Designing a minibinder for a Sphingomonas globin domain-containing protein

The target is a globin domain-containing protein from Sphingomonas, possibly just one domain of it: MTPRQIDLVRDSFVHILFAADEASTIFYDRLFALAPESRALFTNDRTVQGRLFMQTLAKIVTGLTAFEAMRPELRALGRRHVAYGAKDHHYAIIGDALRHVVAQFAGADFDPDTDRAWQDAYGLVAQVMIEASHEPHE

The starting binder has 68 residues: QSLADQIKFNRNMVDFLEDALERIEKKIEAAGGSDEELKELYDKIKKFLGKKEAKYKKLKKELKKEKQ

Structure prediction before any mutation:
Amino acid sequence: MTPRQIDLVRDSFVHILFAADEASTIFYDRLFALAPESRALFTNDRTVQGRLFMQTLAKIVTGLTAFEAMRPELRALGRRHVAYGAKDHHYAIIGDALRHVVAQFAGADFDPDTDRAWQDAYGLVAQVMIEASHEPHE
Amino acid sequence: QSLADQIKFNRNMVDFLEDALERIEKKIEAAGGSDEELKELYDKIKKFLGKKEAKYKKLKKELKKEKQ
């Protein structure tokens, strides 16, 4: 990601930061519309699940300026998702749901460059998680 | 979450909010000071930044106690 792309992601995320409950609701509604079977992967009550989503998203977005420092935590997250039953194709659906939420709250600020910046940011995160999920460490 | 991980996240959030305030302030100036939605957003960010700065200081104090 370029410094400009990092700025685009971080600036558009501000719109979500103060609408966390609404953003999480829209995210899960979109996710479950695209992948109804994924409901079984989320066993927490809706409020707890929304807070976990927003906390994780905030950690990733605020840490984009030092991505390599996040790598160990993202690898651990990827390994945990195997235990949940998450498959590689679920990552594409999650990426779509995230872009849907950002588009909803950023409005006119969600231009093509911002959309690409989110795709690239998510691609980096998903790549680290998927790679860790396939490592033969047992 | 470890104390060190909490400090890292809160420092990253403080830095993020400071950068956001700077960018929004420039947008308000470019609009001649008349964009009420940007002003409201600025105030929300500033309030949240104050909370995160206080939490960061509290966490740093706790870490100092662990080091003796």

The site lies on the target's helices. It combines the nonpolar Phe13, Val14, Leu17 and Phe18 with the charged Asp7, Arg10 and Asp11, and extends to a stretch including Gln55, Ala58, Lys59 and Thr62. The binder meets it with two helices. All structures and binding effects described here come from computation, not experiment.

Each step mutates the best design so far and is compared with it. Mutations are always in the binder, and target residues are marked as such.

Step 1. Phe48, in the binder's second helix, packs against target Leu17 and Phe18. What does Phe48Leu do?

Result: Predicted binding is about the same, and the mutation is not kept. Leucine reaches both partners, suggesting that this nonpolar contact does not require a ring.

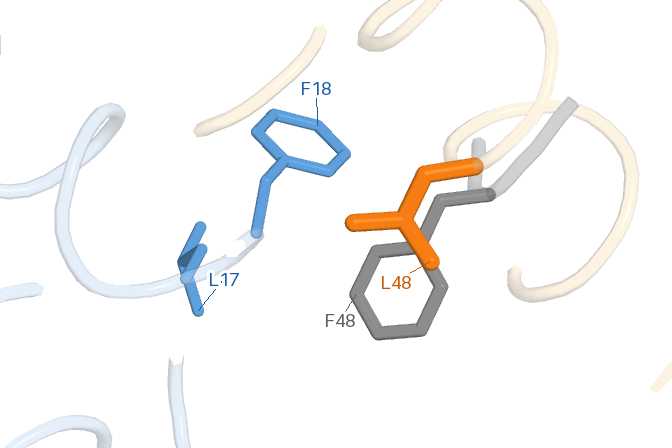
Phe48Leu beside target Leu17 and Phe18, with the old side chain gray, the new one orange and target residues blue. Only one of the repeated predictions is pictured each time, with dashes for its possible hydrogen bonds; some don't hold up in repeat predictions, and the text doesn't count them.

Step 2. Phe16, in the first helix, rests against target Arg10, Phe13, Val14 and Thr62. How does Phe16Glu fare?

Result: The modelled interaction gets much weaker, with no reliable placement of the binder. A carboxylate is probably costly to bury on this largely nonpolar surface, even near an arginine.

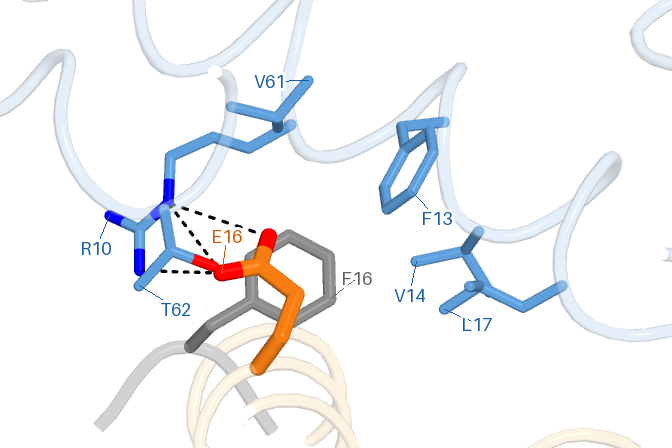
Phe16Glu with target Arg10, Phe13, Val14, Leu17, Val61 and Thr62.

Step 3. At the binder's N-terminal end, Gln1 grazes target Lys59. In the first helix, Phe9 lies against target Ala58 and Lys59, and Asp15 brushes target Arg10. What follows from Gln1Arg, Phe9Leu and Asp15Ala together?

Result: The variant underperforms in silico and is dropped. Leu9 retains only target Lys59, while Arg1 and Ala15 find no stable partner. Lost packing or a more positive charge near basic target residues could be responsible, but no mutation is isolated.

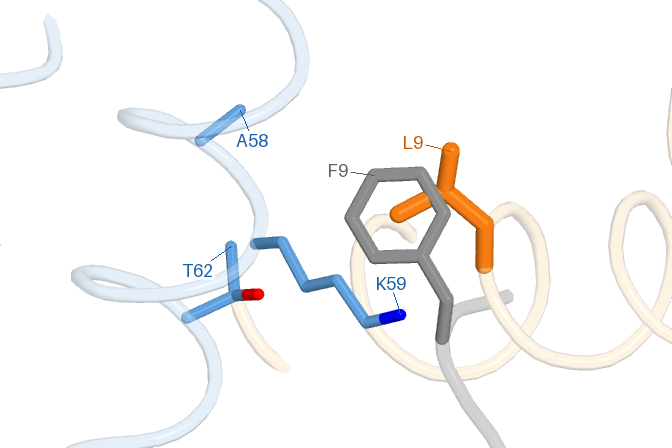
Phe9Leu with target Ala58, Lys59 and Thr62.

Step 4. Arg23, in the first helix, forms salt bridges with target Asp7 and Asp11. What happens with Arg23Asn?

Result: The modelled interaction holds level, so the starting design stays. Asn23 hydrogen-bonds to target Asp11, which may make up for the lost salt bridges.

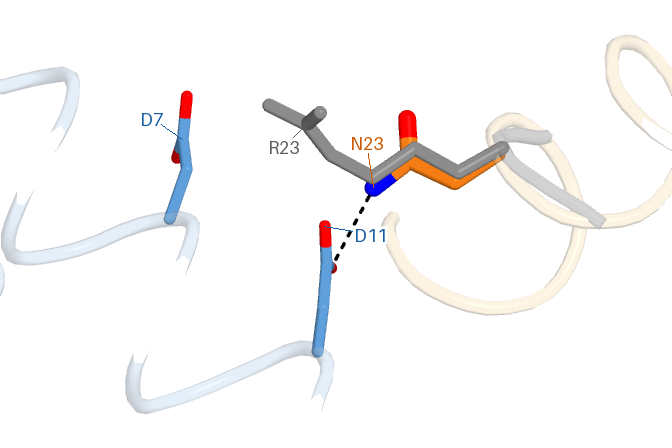
Arg23Asn with target Asp7 and Asp11.

Step 5. Ile45, in the second helix, contacts target Val14 and Phe18. What is the effect of Ile45Val?

Result: The variant is predicted to bind more tightly and becomes the best design so far. Valine, one carbon smaller, keeps only the contact with target Phe18. The contacts do not explain the gain.

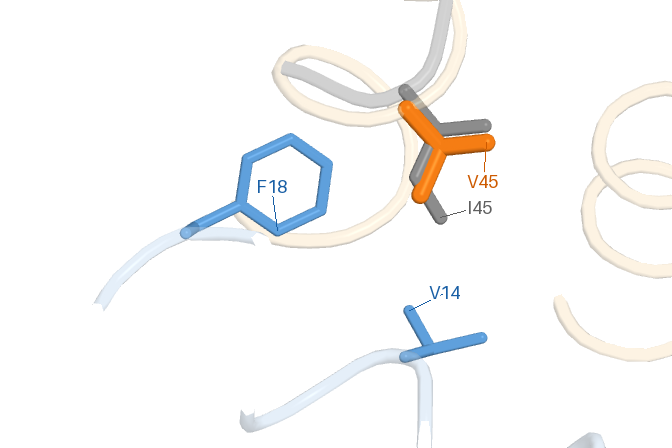
Ile45Val with target Val14 and Phe18.

Step 6. Phe9 sits against target Ala58 and Lys59, Leu41 of the second helix against target Val14 and Phe18, and Val45 against target Phe18. What comes of Phe9His, Leu41Tyr and Val45Ile?

Result: Predicted binding hardly moves, and none is kept. His9 retains target Lys59 and hydrogen-bonds to target Glu73. Tyr41 only skims target Val14, His15 and Phe18, while Ile45 packs against that same Phe18. Gains and losses may cancel.

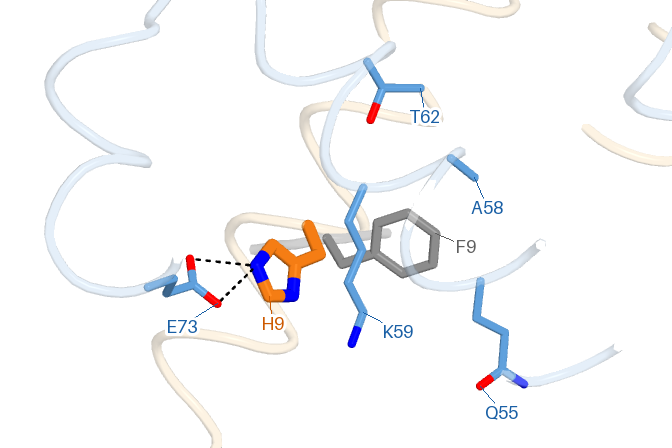
Phe9His with target Gln55, Ala58, Lys59, Thr62 and Glu73.

Step 7. Phe16 still covers target Arg10, Phe13, Val14 and Thr62. How does Phe16Arg compare?

Result: The variant is predicted to bind far more weakly, and its position on the target is uncertain. With both charges faring badly, the likely problem is burying a charge here, perhaps compounded by repulsion from target Arg10.

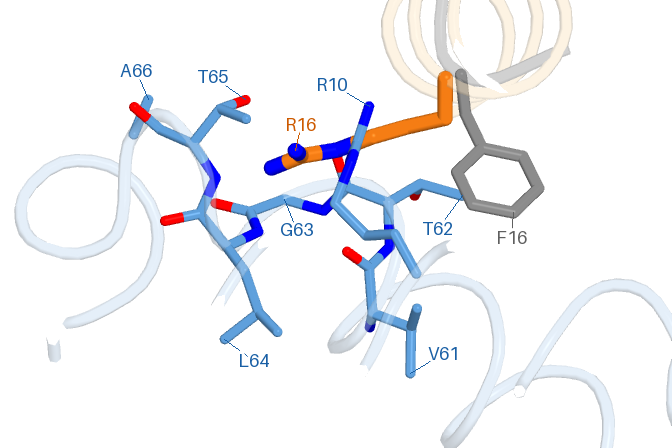
Phe16Arg, laid onto the earlier design's pose, with target Arg10, Val61, Thr62, Gly63, Leu64, Thr65 and Ala66.

Step 8. Arg23 pairs with target Asp7 and Asp11. What does Arg23Glu do?

Result: The modelled interaction gets weaker, and arginine stays. Glu23 puts a negative charge close to target Asp11, so attraction probably gives way to repulsion.

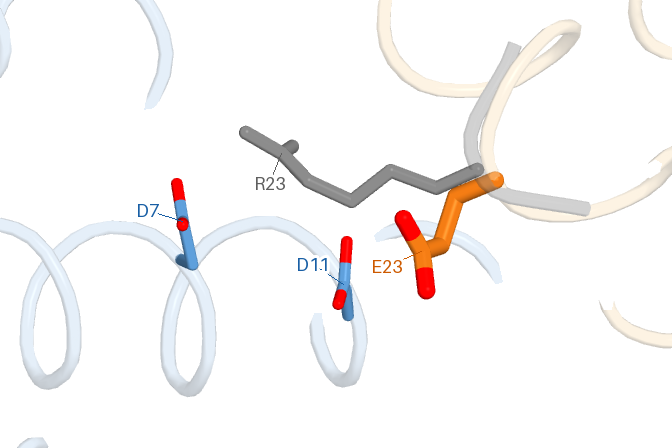
Arg23Glu with target Asp7 and Asp11.

Step 9. Met13, in the first helix, touches target Thr62. In the second, Lys44 lies against target Phe18, and Phe48 against target Leu17 and Phe18. How do Met13Ile, Lys44Arg and Phe48Leu fare together?

Result: The variant outperforms in silico, and all three are carried forward. Arg44 and Leu48 keep their predecessors' partners, while Ile13 just grazes target Ala58 and Thr62. Elsewhere, binder Lys27 gains a salt bridge to target Asp11, Phe9 trades target Lys59 for Gln55, and Val45 takes over from Leu41 against target Val14. The binder may be seated better, but no single mutation can be credited, and Phe48Leu alone was neutral.

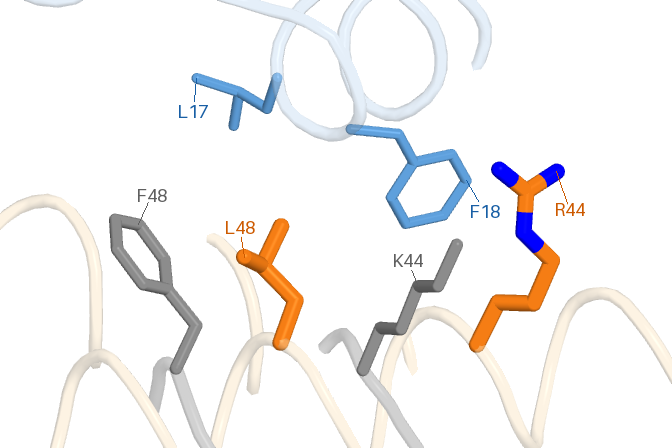
Phe48Leu and Lys44Arg with target Leu17 and Phe18.

Step 10. In the first helix, Phe9 contacts target Gln55 and Ala58, the binder's Leu17 brushes target Val14 and Leu17, and Ala20 lightly touches target Val14. What follows from Phe9Leu, Leu17Asn and Ala20Val?

Result: Predicted binding becomes much weaker, with no trustworthy arrangement of the complex. Polar asparagine might disturb the binder's nonpolar packing, though this combination cannot establish the cause.

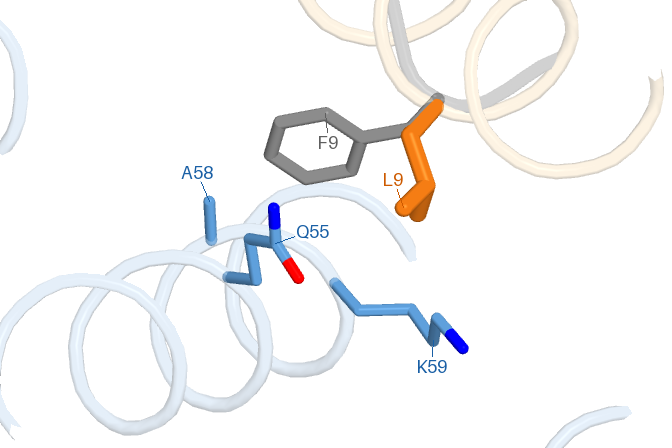
Phe9Leu, laid onto the earlier design's pose, with target Gln55, Ala58 and Lys59.

Step 11. Arg23 maintains its salt bridges to target Asp7 and Asp11. What about Arg23His?

Result: The variant is predicted to bind more weakly and is set aside. His23 makes only glancing contact with the aspartates, and binder Val45 loses target Val14. Mostly uncharged, histidine seems to supply neither arginine's salt bridges nor asparagine's hydrogen bond.

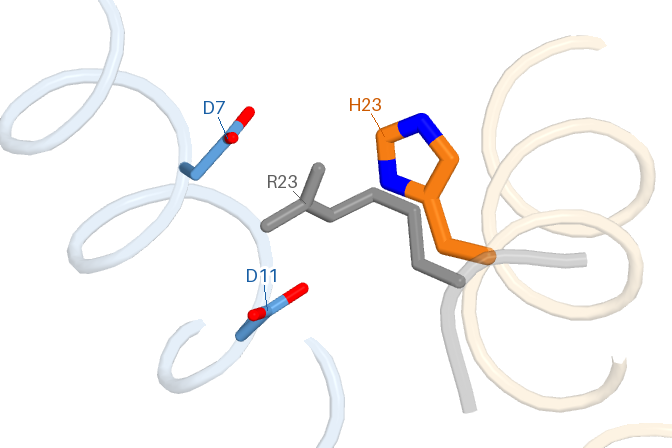
Arg23His with target Asp7 and Asp11.

Step 12. Gln1 now hydrogen-bonds to target Gln55, Ile13 grazes target Ala58 and Thr62, and Arg23 pairs with target Asp7 and Asp11. What do Gln1Phe, Ile13Val and Arg23Ile bring?

Result: The variant underperforms badly in silico and cannot be placed with confidence. Neither phenylalanine nor isoleucine can make the polar bonds it replaces, a plausible cause, although the three effects cannot be separated.

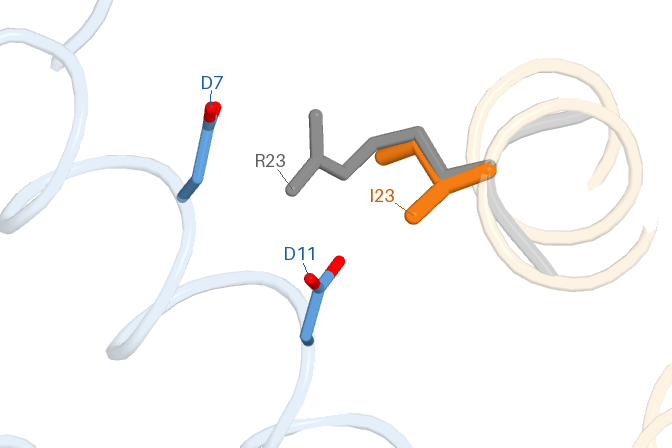
Arg23Ile, laid onto the earlier design's pose, with target Asp7 and Asp11.

Step 13. Ile13 skims target Ala58 and Thr62, Lys27 in the first helix forms a salt bridge with target Asp11, and Arg44 rests on target Phe18. What happens with Ile13Leu, Lys27Glu and Arg44Asp?

Result: The modelled interaction gets far weaker, leaving no dependable binding geometry. Glu27 might repel target Asp11, and the short Asp44 may cover target Phe18 poorly, but neither is tested alone.

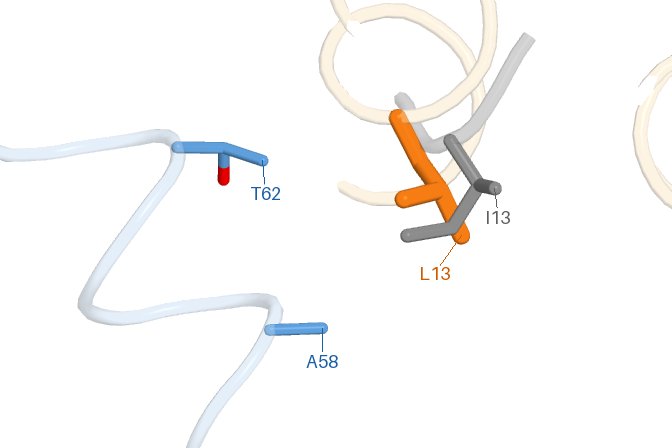
Ile13Leu with target Ala58 and Thr62.

Step 14. Asn12, in the first helix, hydrogen-bonds to target Thr62. What does Asn12Asp change?

Result: The variant performs about equally in silico and is not adopted. Asp12 only brushes target Thr62, while binder Phe9 regains target Lys59. The hydrogen bond appears to contribute little, or its loss is offset.

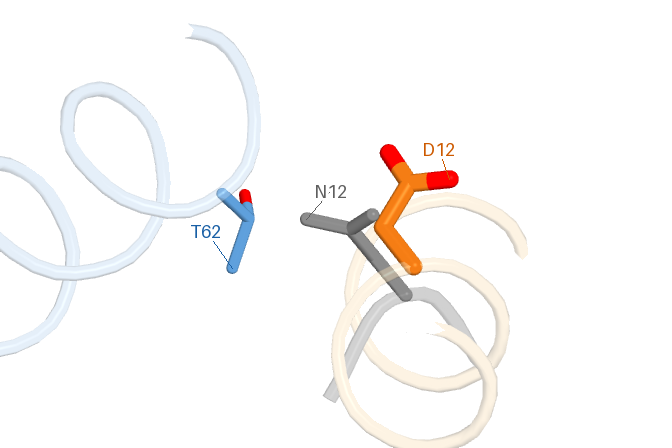
Asn12Asp with target Thr62.

Step 15. Ala20, in the first helix, is in light contact with target Val14. How does Ala20Val fare alone?

Result: The modelled interaction gets stronger, making this the best design so far. Val20 packs against target Asp11 and Val14, its extra methyl groups probably filling space that alanine leaves empty. Binder Phe9 also regains target Lys59. The gain comes despite like charges drawing close: binder Asp19 to target Asp7, and binder Arg23 to target Arg10. Step 10 included this mutation too, showing how a combination can hide a useful change.

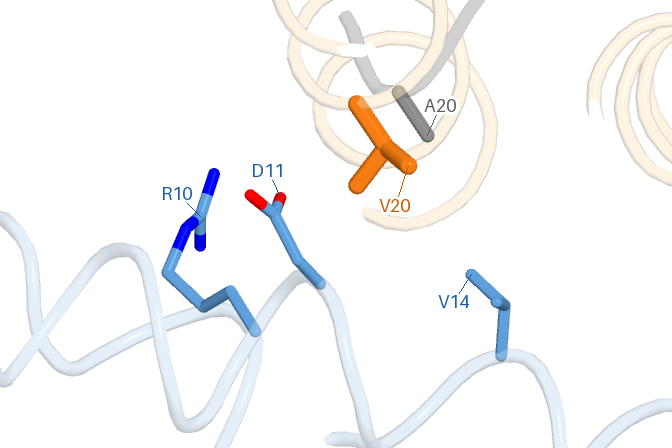
Ala20Val with target Arg10, Asp11 and Val14.

Step 16. In the first helix, Asp5 has no lasting target contact, Phe9 lies against target Gln55, Ala58 and Lys59, and Phe16 covers target Arg10, Phe13, Val14 and Thr62. What comes of Asp5Glu, Phe9Leu and Phe16Thr?

Result: Predicted binding is essentially unchanged, and the mutations are not kept. Glu5 remains unengaged, Leu9 keeps the same partners, and Thr16 retains only target Arg10 and Thr62. Binder Val20 now reaches target Arg10. Both like-charge encounters disappear, as does the salt bridge from binder Asp19 to target Arg10. These shifts may balance, and they suggest that position 16 can accept a smaller uncharged residue in this setting.

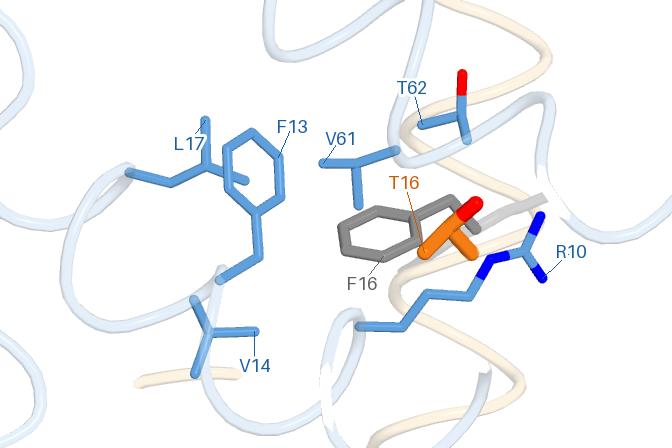
Phe16Thr with target Arg10, Phe13, Val14, Leu17, Val61 and Thr62.

Step 17. Lys64, late in the second helix, has no stable contact with the target. What does Lys64Asp do?

Result: The modelled interaction stays much the same, and lysine remains. Asp64 finds no partner either, so the charge reversal is probably too remote to matter.

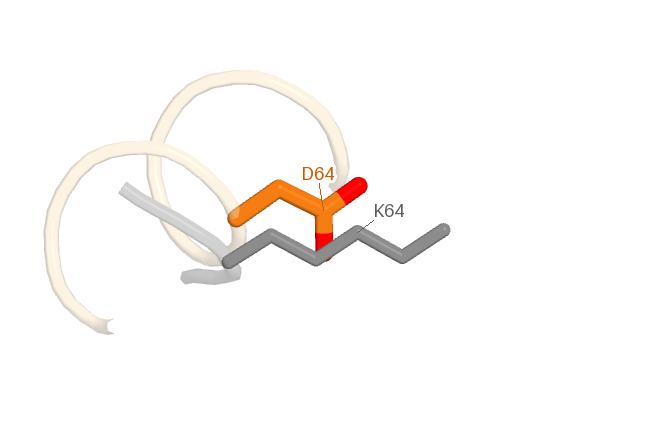
Lys64Asp, with no target residue close enough to be drawn.

Step 18. Val45 packs against target Val14 and Phe18. What is the effect of Val45Ala?

Result: The variant is predicted to bind about as tightly, so valine stays. Ala45 keeps target Phe18 but loses Val14, suggesting that this position needs little bulk.

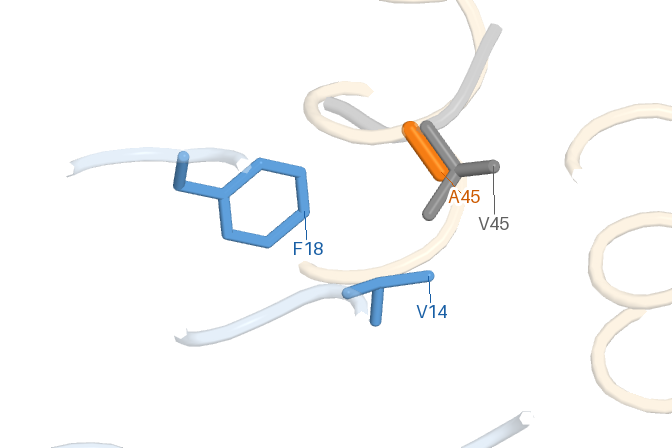
Val45Ala with target Val14 and Phe18.

The best design overall comes from step 15 and carries Met13Ile, Ala20Val, Lys44Arg, Ile45Val and Phe48Leu. It is predicted to bind far more tightly than the starting design, with a confidently modelled interface.

Its sequence is: QSLADQIKFNRNIVDFLEDVLERIEKKIEAAGGSDEELKELYDRVKKLLGKKEAKYKKLKKELKKEKQ

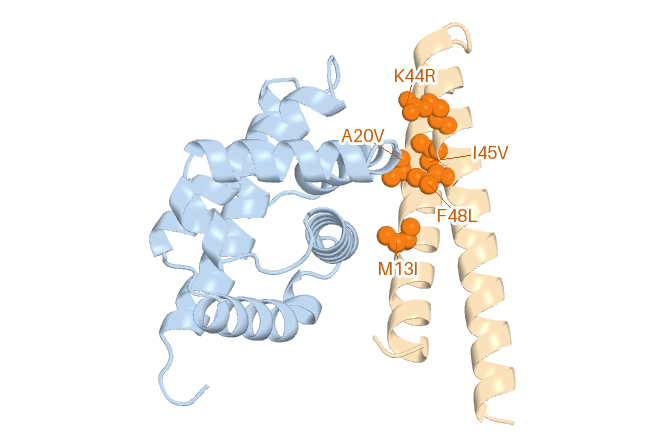
The whole final complex, with the target pale blue, the binder pale orange and side chains that differ from the start as orange spheres.

What does this target want from a binder? The predictions favor nonpolar cover for target Val14, Leu17 and Phe18. Binder Leu41, Arg44, Val45 and Leu48 gather around target Phe18, with valine or alanine sufficient at 45 and leucine at 48. On the first helix, valine is preferred to alanine at 20, beside target Val14. Position 16 favors an uncharged side chain: phenylalanine makes broad contact, and threonine is tolerated alongside other mutations. Phe9 covers target Gln55, Ala58 and Lys59, though leucine can reach them too.

At the charged edge, the predictions favor a positive charge or an effective hydrogen-bond donor at binder position 23, facing target Asp7 and Asp11, while binder Asp19 pairs with target Arg10. They argue against either charge at 16 and against glutamate or histidine at 23. Less certainly, since the evidence comes from combinations, they discourage asparagine at binder position 17, isoleucine at 23, and acidic residues at 27 and 44.